# Substitutions at the Interface between a Nanobody and a KTSC Domain-Containing Protein

The most distinctive feature of this site is an aspartate on an exposed loop of the target, a point of negative charge around which several binder side chains gather. The target is a KTSC domain-containing protein from an unclassified *Pseudomonas*; the binder is a nanobody. Every structure and every binding effect described here is computed, and none has been measured.

Target sequence: MQRYKNLSGESGVIAFEIREGAILIEFHDQSLYLYNTEKPGTAALAQLQKLANAGQGLNSYITRHIGKNYFDKIR

Starting nanobody: QVQLVETGGGLVQAGGSLRLSCAASGSTSSLNGAGWFRQAPGKEREFVATINKDGSYTYYADSVKGRFTISRDNGKNMVYLQMHSLKPEDTAIYYCAAKYVGIARSADDVDYWGQGTQVTVSS

Folding the sequences together gives this model.
Amino acid sequence: MQRYKNLSGESGVIAFEIREGAILIEFHDQSLYLYNTEKPGTAALAQLQKLANAGQGLNSYITRHIGKNYFDKIR
Amino acid sequence: QVQLVETGGGLVQAGGSLRLSCAASGSTSSLNGAGWFRQAPGKEREFVATINKDGSYTYYADSVKGRFTISRDNGKNMVYLQMHSLKPEDTAIYYCAAKYVGIARSADDVDYWGQGTQVTVSS
Repeated sequence: MQRYKNLSGESGVIAFEIREGAILIEFHDQSLYLYNTEKPGTAALAQLQKLANAGQGLNSYITRHIGKNYFDKIR
Repeated sequence: QVQLVETGGGLVQAGGSLRLSCAASGSTSSLNGAGWFRQAPGKEREFVATINKDGSYTYYADSVKGRFTISRDNGKNMVYLQMHSLKPEDTAIYYCAAKYVGIARSADDVDYWGQGTQVTVSS
């Protein structure tokens, strides 16, 4: 897991891991979510990977565009 | 579709206490994060406290640490904010917040808002 830069200082996201066709996103409460090409789909997944690397806008993108459409809640 | 309704606001003197309640209804089983935000006149809505689904994680704004306690009862779909040692600067509309994924510390990350309840702390 790579640390999320959290450039705003106000994000609940703490870490992420980019995989081929997937991303894992971890929040400060240690909850962990898997996103892939099935859910939320290829275009949204690409945005998640881009915003994770950028360190800003990831959690708000999830809220605005993904909601509960993750593939699996690991923890 | 989720609806949140806050109760427990009112007028209280400085140093007093209030307990806010938030009742959630609708499709609540997928929600993870809950929290409280507040908005004072002429200011932006600011974070107060957050709690995760099982209550194992709580986080507070520095301005309320030690005075406010967030809690929840998932059997009743309730979230609470116990407020002690209230100050005039705590005067605001208090909003219950809910989130599907993770937790929210910013208003931009909240999935559902309540209508708000007014808390007024007089000196």

Both chains are numbered sequentially, so the nanobody numbers follow no antibody scheme. The aspartate is the target's Asp29. In the starting model, the binder's Asn32 (CDR1) and Asn52 (CDR2) hydrogen-bond to it, and Tyr57 (CDR2) lies against it and His28. CDR3 covers the rest: Val101 sits among the target's Phe27, Tyr33, Ile62 and Tyr70, while Lys99 and Asp109 reach the helical residues Asn59 and Thr63. This design is the first reference; a substitution is carried forward only when its mutant replaces the reference.

## 1. Tyr100 to Gln

After Tyr100 to Gln, the binder is predicted to bind more loosely than the reference. Tyr100, in CDR3, rests its ring on the target's Gly67 and Lys68. With Gln100 the model no longer places the side chain reliably, so no replacement contact can be read. Losing the broad aromatic surface over this loop is a plausible reason. Tyr100 stays.

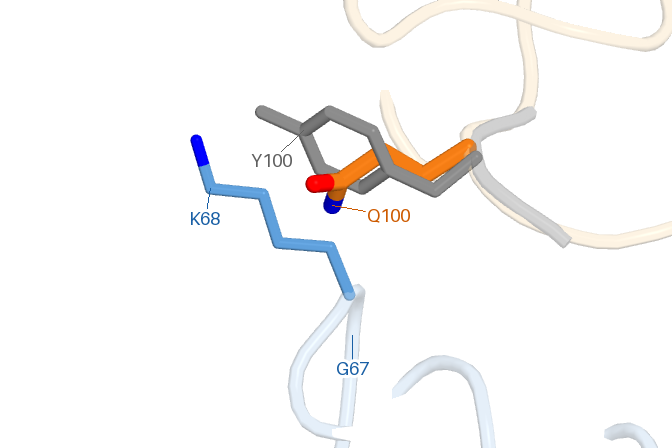
Tyr100 to Gln in close-up, with the old side chain in gray, the new one in orange and the target's Gly67 and Lys68 in blue. The close-ups each come from a single predicted structure, whose polar contacts are dashed; some don't hold up in repeat predictions, and the text doesn't count them.

## 2. Asp109 to Glu

Asp109 to Glu, applied to this binder, yields a much tighter predicted binder of the target. Asp109, late in CDR3, hydrogen-bonds to the target's Asn59 and to the backbone of Ser60. Glu109 keeps the Asn59 bond, gives up Ser60, and gains hydrogen bonds to Ser11 and the backbone of Gly12; its own backbone still bonds to Thr63. Nearby, Arg105 now touches Ser11 and Ser106 touches Glu10. The side chain keeps its charge but is longer, which probably lets it bridge the helix and the Ser11 loop. Glu109 enters the reference.

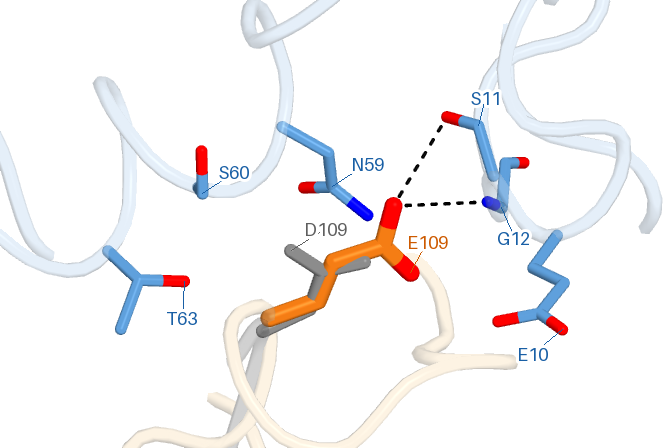
Asp109 to Glu beside the target's Glu10, Ser11, Gly12, Asn59, Ser60 and Thr63.

## 3. Asn32 to Tyr

Variant Asn32 to Tyr, scored against the target: a large predicted loss in affinity. In the reference, Asn32 of CDR1 hydrogen-bonds to the target's Asp29. Tyr32 loses that bond and only grazes Lys73. Asn52 also lets go of Asp29, and Ile103 and Arg105 lose their contacts with Gly12 and Ser11. The bulkier ring may not fit this arrangement of the loops, though the model does not show why. Asn32 is retained.

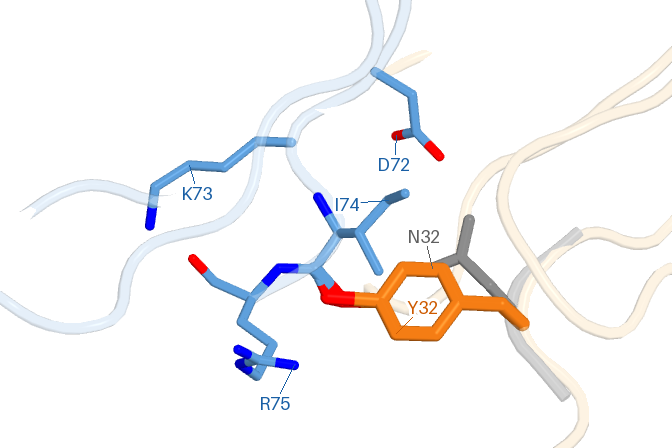
Asn32 to Tyr, with the old binder laid onto the new pose, near the target's Asp72, Lys73, Ile74 and Arg75.

## 4. Gly102 to Trp

After Gly102 to Trp, the binder is predicted to bind far more loosely. Gly102 lies at the centre of CDR3, where its backbone hydrogen-bonds to the target's Tyr33. The model finds no dependable placement for Trp102. The likely reason is size: glycine has no side chain, and tryptophan has the largest of all. The reference keeps Gly102.

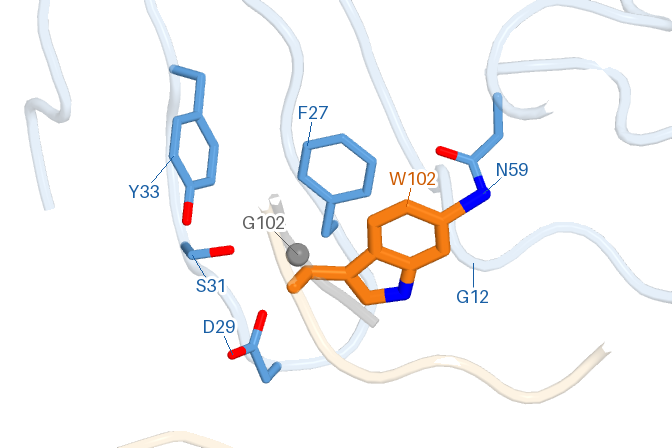
Gly102 to Trp near the target's Gly12, Phe27, Asp29, Ser31, Tyr33 and Asn59.

## 5. Arg105 to Leu

Arg105 to Leu, applied to this binder, yields a predicted binder about equivalent to the reference. Arg105, in CDR3, lies against the target's Ser11 and His28. Leu105 covers both and also meets Gly12, while Asn52 loses its hydrogen bond to Asp29. The contacts made by Arg105 are packing contacts, which an uncharged side chain can apparently supply as well. With no clear gain, Arg105 remains.

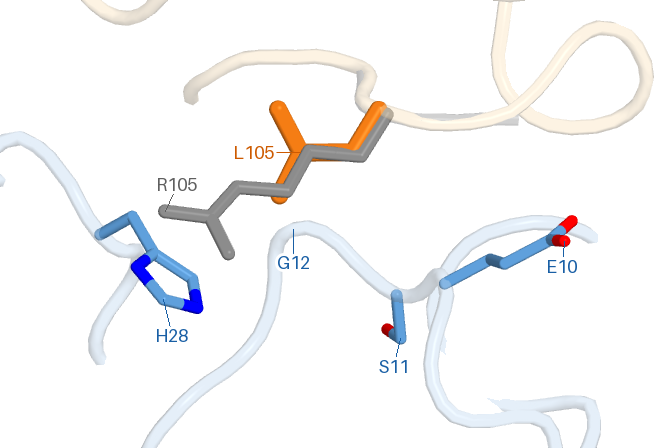
Arg105 to Leu beside the target's Glu10, Ser11, Gly12 and His28.

## 6. Asn52 to Arg

Variant Asn52 to Arg, scored against the target: a large predicted loss in affinity. Asn52, in CDR2, both hydrogen-bonds to and packs against the target's Asp29. Arginine's positive charge might seem suited to an aspartate, yet the model cannot place Arg52 with any confidence. Its much greater length and bulk may be too much for a position that asparagine fills neatly. Asn52 stays in the reference.

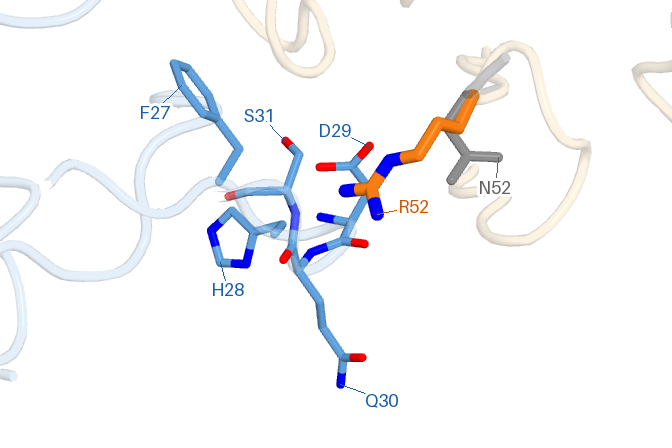
Asn52 to Arg, with the variant laid onto the earlier design's pose, near the target's Phe27, His28, Asp29, Gln30 and Ser31.

## 7. Tyr57 to Asn

After Tyr57 to Asn, the binder is predicted to bind about as well as the reference. Tyr57, in CDR2, packs against the target's His28 and Asp29. Asn57 leaves His28 but hydrogen-bonds to the backbone of Asp29 and touches Gln30. Asn52 loses its bond to Asp29, while Asn32 gains one to Lys73. The new polar contact plausibly offsets the lost aromatic surface. Tyr57 is kept.

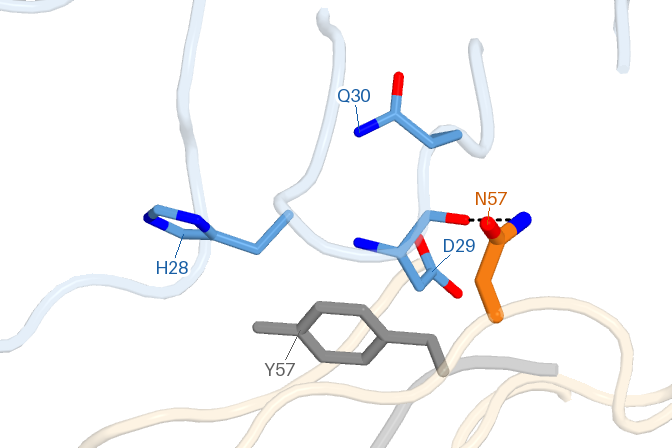
Tyr57 to Asn beside the target's His28, Asp29 and Gln30.

## 8. Lys99 to Thr

Lys99 to Thr, applied to this binder, yields a looser predicted binder of the target. Lys99, at the start of CDR3, hydrogen-bonds to the target's Asn59 and Thr63. Thr99 holds no lasting contact, probably because its side chain is too short to reach them. The backbone bond from Ile103 to Asn59 also disappears, as does Asn52's bond to Asp29. Lys99 remains.

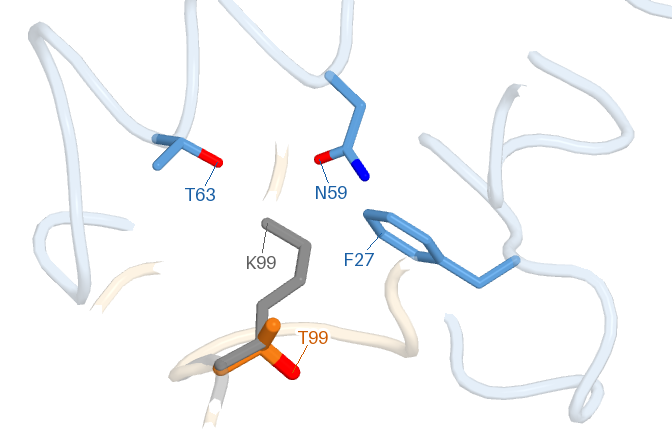
Lys99 to Thr near the target's Phe27, Asn59 and Thr63.

## 9. Val101 to Leu

Variant Val101 to Leu, scored against the target: a large predicted loss in affinity. Val101 of CDR3 packs among the target's Phe27, Tyr33 and Tyr70, and Leu101 touches the same residues. The direct contacts therefore do not explain the size of the loss. Elsewhere, Asn52 loses its bond to Asp29 and Ile103 its contact with Gly12. A slightly larger side chain may strain a close fit, but this is only an inference. Val101 is retained.

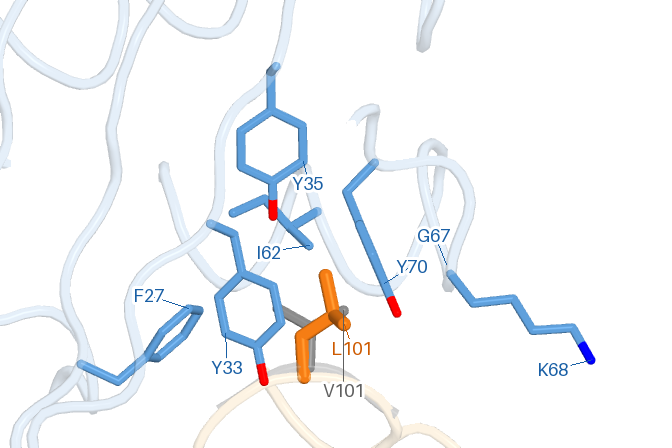
Val101 to Leu among the target's Phe27, Tyr33, Tyr35, Ile62, Gly67, Lys68 and Tyr70.

## 10. Asp111 to Ala

After Asp111 to Ala, the binder is predicted to bind more tightly. Asp111 sits at the end of CDR3, at the margin of the interface, and both the old and new side chains merely brush the target's Thr63. The changes lie elsewhere: Arg105 hydrogen-bonds to His28, Val101 reaches Ile62 and Ser30 meets Lys68, while Tyr100 leaves Gly67. Nothing at position 111 itself accounts for the gain. Ala111 joins Glu109 in the reference.

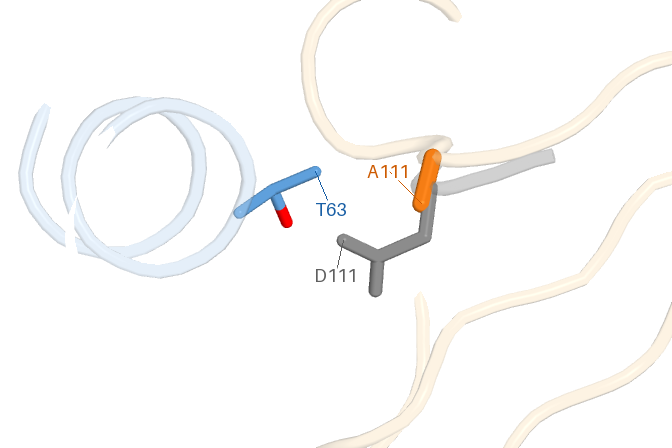
Asp111 to Ala beside the target's Thr63.

## 11. Val101 to Ile

Val101 to Ile, applied to this binder, yields a much looser predicted binder of the target. Ile101 keeps all of valine's neighbours, the target's Phe27, Tyr33, Ile62 and Tyr70, and adds Lys68. However, the backbone bond from Gly102 to Tyr33 is lost, as is Ser106's bond to the backbone of Glu10. Like leucine, isoleucine is slightly larger than valine, so both results are consistent with a pocket that has little spare room. Val101 stays.

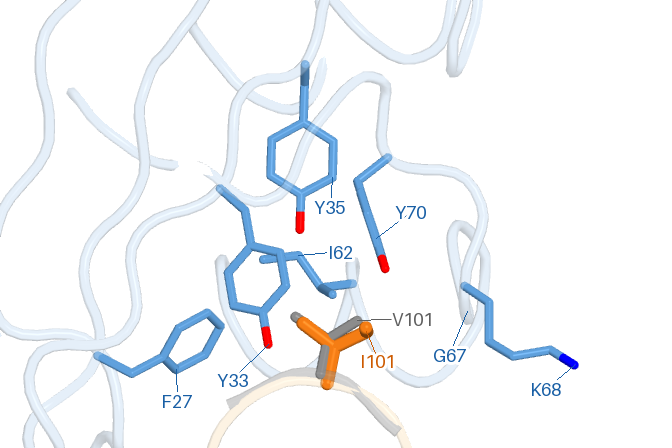
Val101 to Ile among the target's Phe27, Tyr33, Tyr35, Ile62, Gly67, Lys68 and Tyr70.

## 12. Tyr57 to Gln

Variant Tyr57 to Gln, scored against the target: a large predicted loss in affinity. Gln57 still packs against the target's Asp29 but abandons His28. Unlike Asn57, it forms no hydrogen bond to compensate for the missing ring, which may be why the two amides fare differently, although they were tried on different references. Ser30 also loses Lys68, and Ser106 its bond to the backbone of Glu10. Tyr57 remains.

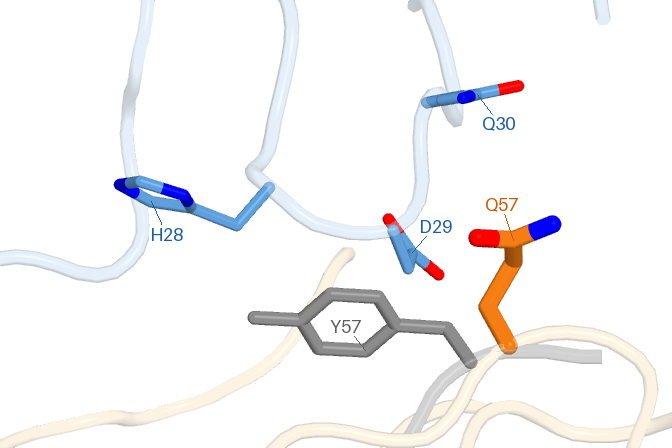
Tyr57 to Gln beside the target's His28, Asp29 and Gln30.

## 13. Asp108 to Thr

After Asp108 to Thr, the binder is predicted to bind far more loosely. In the reference, the backbone of Asp108 in CDR3 hydrogen-bonds to the target's Ser60 and Arg64. Thr108 hardly meets either. Removing a negative charge near Arg64 is probably unfavourable. Bonds from Asn32 to Asp29 and from the Gly102 backbone to Tyr33 are lost too. The reference keeps Asp108.

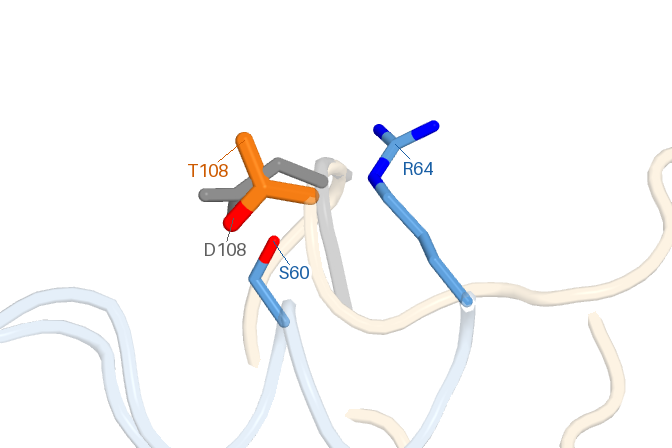
Asp108 to Thr near the target's Ser60 and Arg64.

## 14. Ile103 to Leu

Ile103 to Leu, applied to this binder, yields a looser predicted binder of the target. Ile103, in CDR3, packs against the target's Gly12 and Asp29, and its backbone bonds to Asn59. Leu103 keeps all but the Gly12 contact. Around it, Asn32 exchanges Asp29 for Tyr33, and Val101 loses Ile62. Leucine matches isoleucine in size and polarity, so a difference in shape is the most that can be suggested. Ile103 is retained.

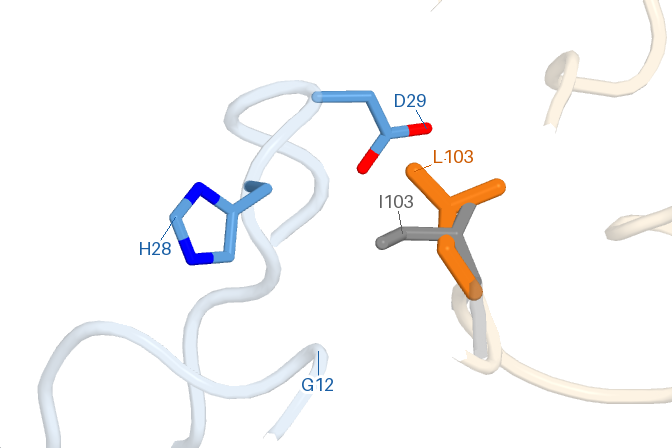
Ile103 to Leu beside the target's Gly12, His28 and Asp29.

## 15. Asn32 to Tyr, with Glu109 and Ala111 present

Variant Asn32 to Tyr, scored against the target: a predicted gain in affinity. Here Tyr32 keeps the hydrogen bond to the target's Asp29 and also packs against Asp29, Ser31 and Lys73, offering more surface than asparagine while remaining polar. Ser30 and Ile103 give up contacts with Lys68 and Asp29. The earlier attempt lacked Ala111, but the contacts do not show how that residue would reverse the result. Tyr32 joins Glu109 and Ala111 in the reference.

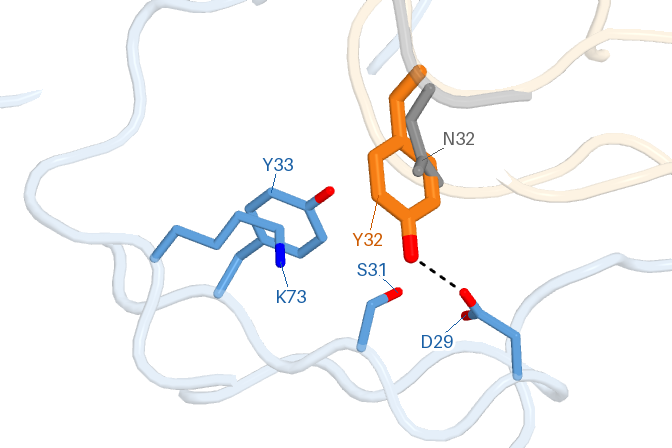
Asn32 to Tyr beside the target's Asp29, Ser31, Tyr33 and Lys73.

## 16. Gly102 to Arg

After Gly102 to Arg, the binder is predicted to bind far more loosely. The backbone bond from Gly102 to the target's Tyr33 can no longer be relied on, because the model gives Arg102 no trustworthy position. Arginine and tryptophan differ greatly in chemistry but are both large, which again points to a lack of space. Gly102 stays.

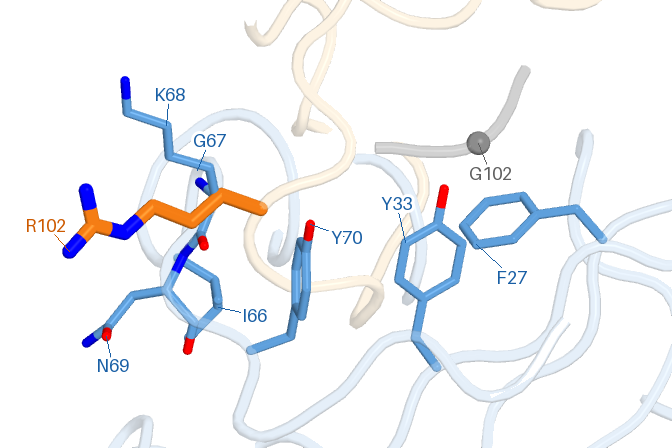
Gly102 to Arg, with the variant laid onto the earlier design's pose, near the target's Phe27, Tyr33, Ile66, Gly67, Lys68, Asn69 and Tyr70.

## 17. Ser106 to Gln

Ser106 to Gln, applied to this binder, yields a looser predicted binder of the target. Ser106, in CDR3, packs against the target's Glu10. Gln106 keeps that contact and adds hydrogen bonds to Ser8 and the backbone of Ser11, but Arg105 loses Ser11 and Gly12. The longer side chain may crowd its neighbour, at a cost the new bonds do not repay. Ser106 remains.

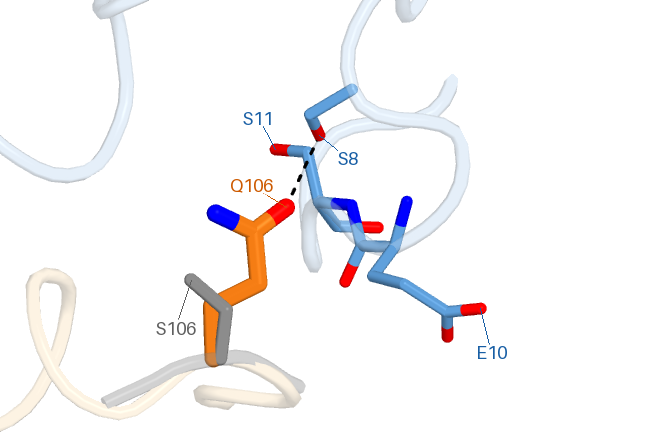
Ser106 to Gln beside the target's Ser8, Glu10 and Ser11.

## The resulting design

The best design carries Asn32 to Tyr, Asp109 to Glu and Asp111 to Ala, and is predicted to bind far more tightly than the starting nanobody.

Final nanobody: QVQLVETGGGLVQAGGSLRLSCAASGSTSSLYGAGWFRQAPGKEREFVATINKDGSYTYYADSVKGRFTISRDNGKNMVYLQMHSLKPEDTAIYYCAAKYVGIARSADEVAYWGQGTQVTVSS

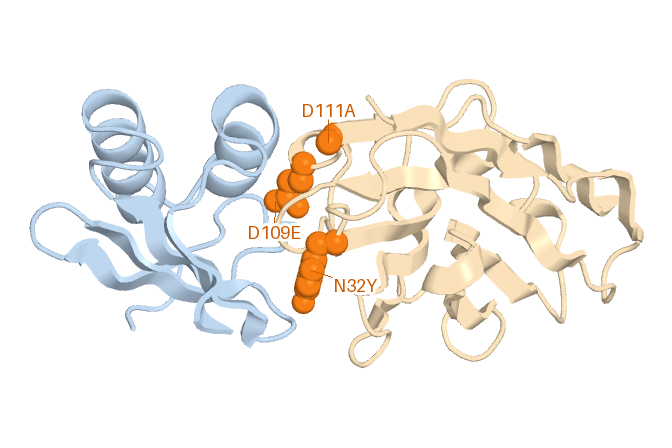
The whole final complex, with the target in pale blue, the binder in pale orange and the side chains that differ from the start as orange spheres.

## What this target wants from a binder

The predictions favor a small, polar CDR2 residue facing the target's Asp29: asparagine at 52, not arginine. Beside it, position 57 suits tyrosine; asparagine was tolerated, glutamine was not. Tyrosine at 32 is favored alongside Glu109 and Ala111, but not with Glu109 alone, so that advice depends on context.

In CDR3, the clearest preference is for glutamate at 109, long enough to join Asn59 to the Ser11 loop. Lysine at 99 is favored for reaching Asn59 and Thr63, aspartate at 108 for its place near Arg64, and an aromatic residue at 100 for covering Lys68. Valine at 101 should not be enlarged, even slightly, and glycine at 102 should not be given a bulky side chain. Isoleucine at 103 and serine at 106 are preferred to the single alternative tried at each. Position 105 appears more forgiving, since leucine matched arginine there, and alanine is favored at 111 for reasons the contacts leave open.

More broadly, added contacts did not guarantee a better prediction: Ile101 and Gln106 both gained some and still fared worse. The predictions favor extending side chains where the surface has room, and leaving the tightly packed centre of CDR3 small.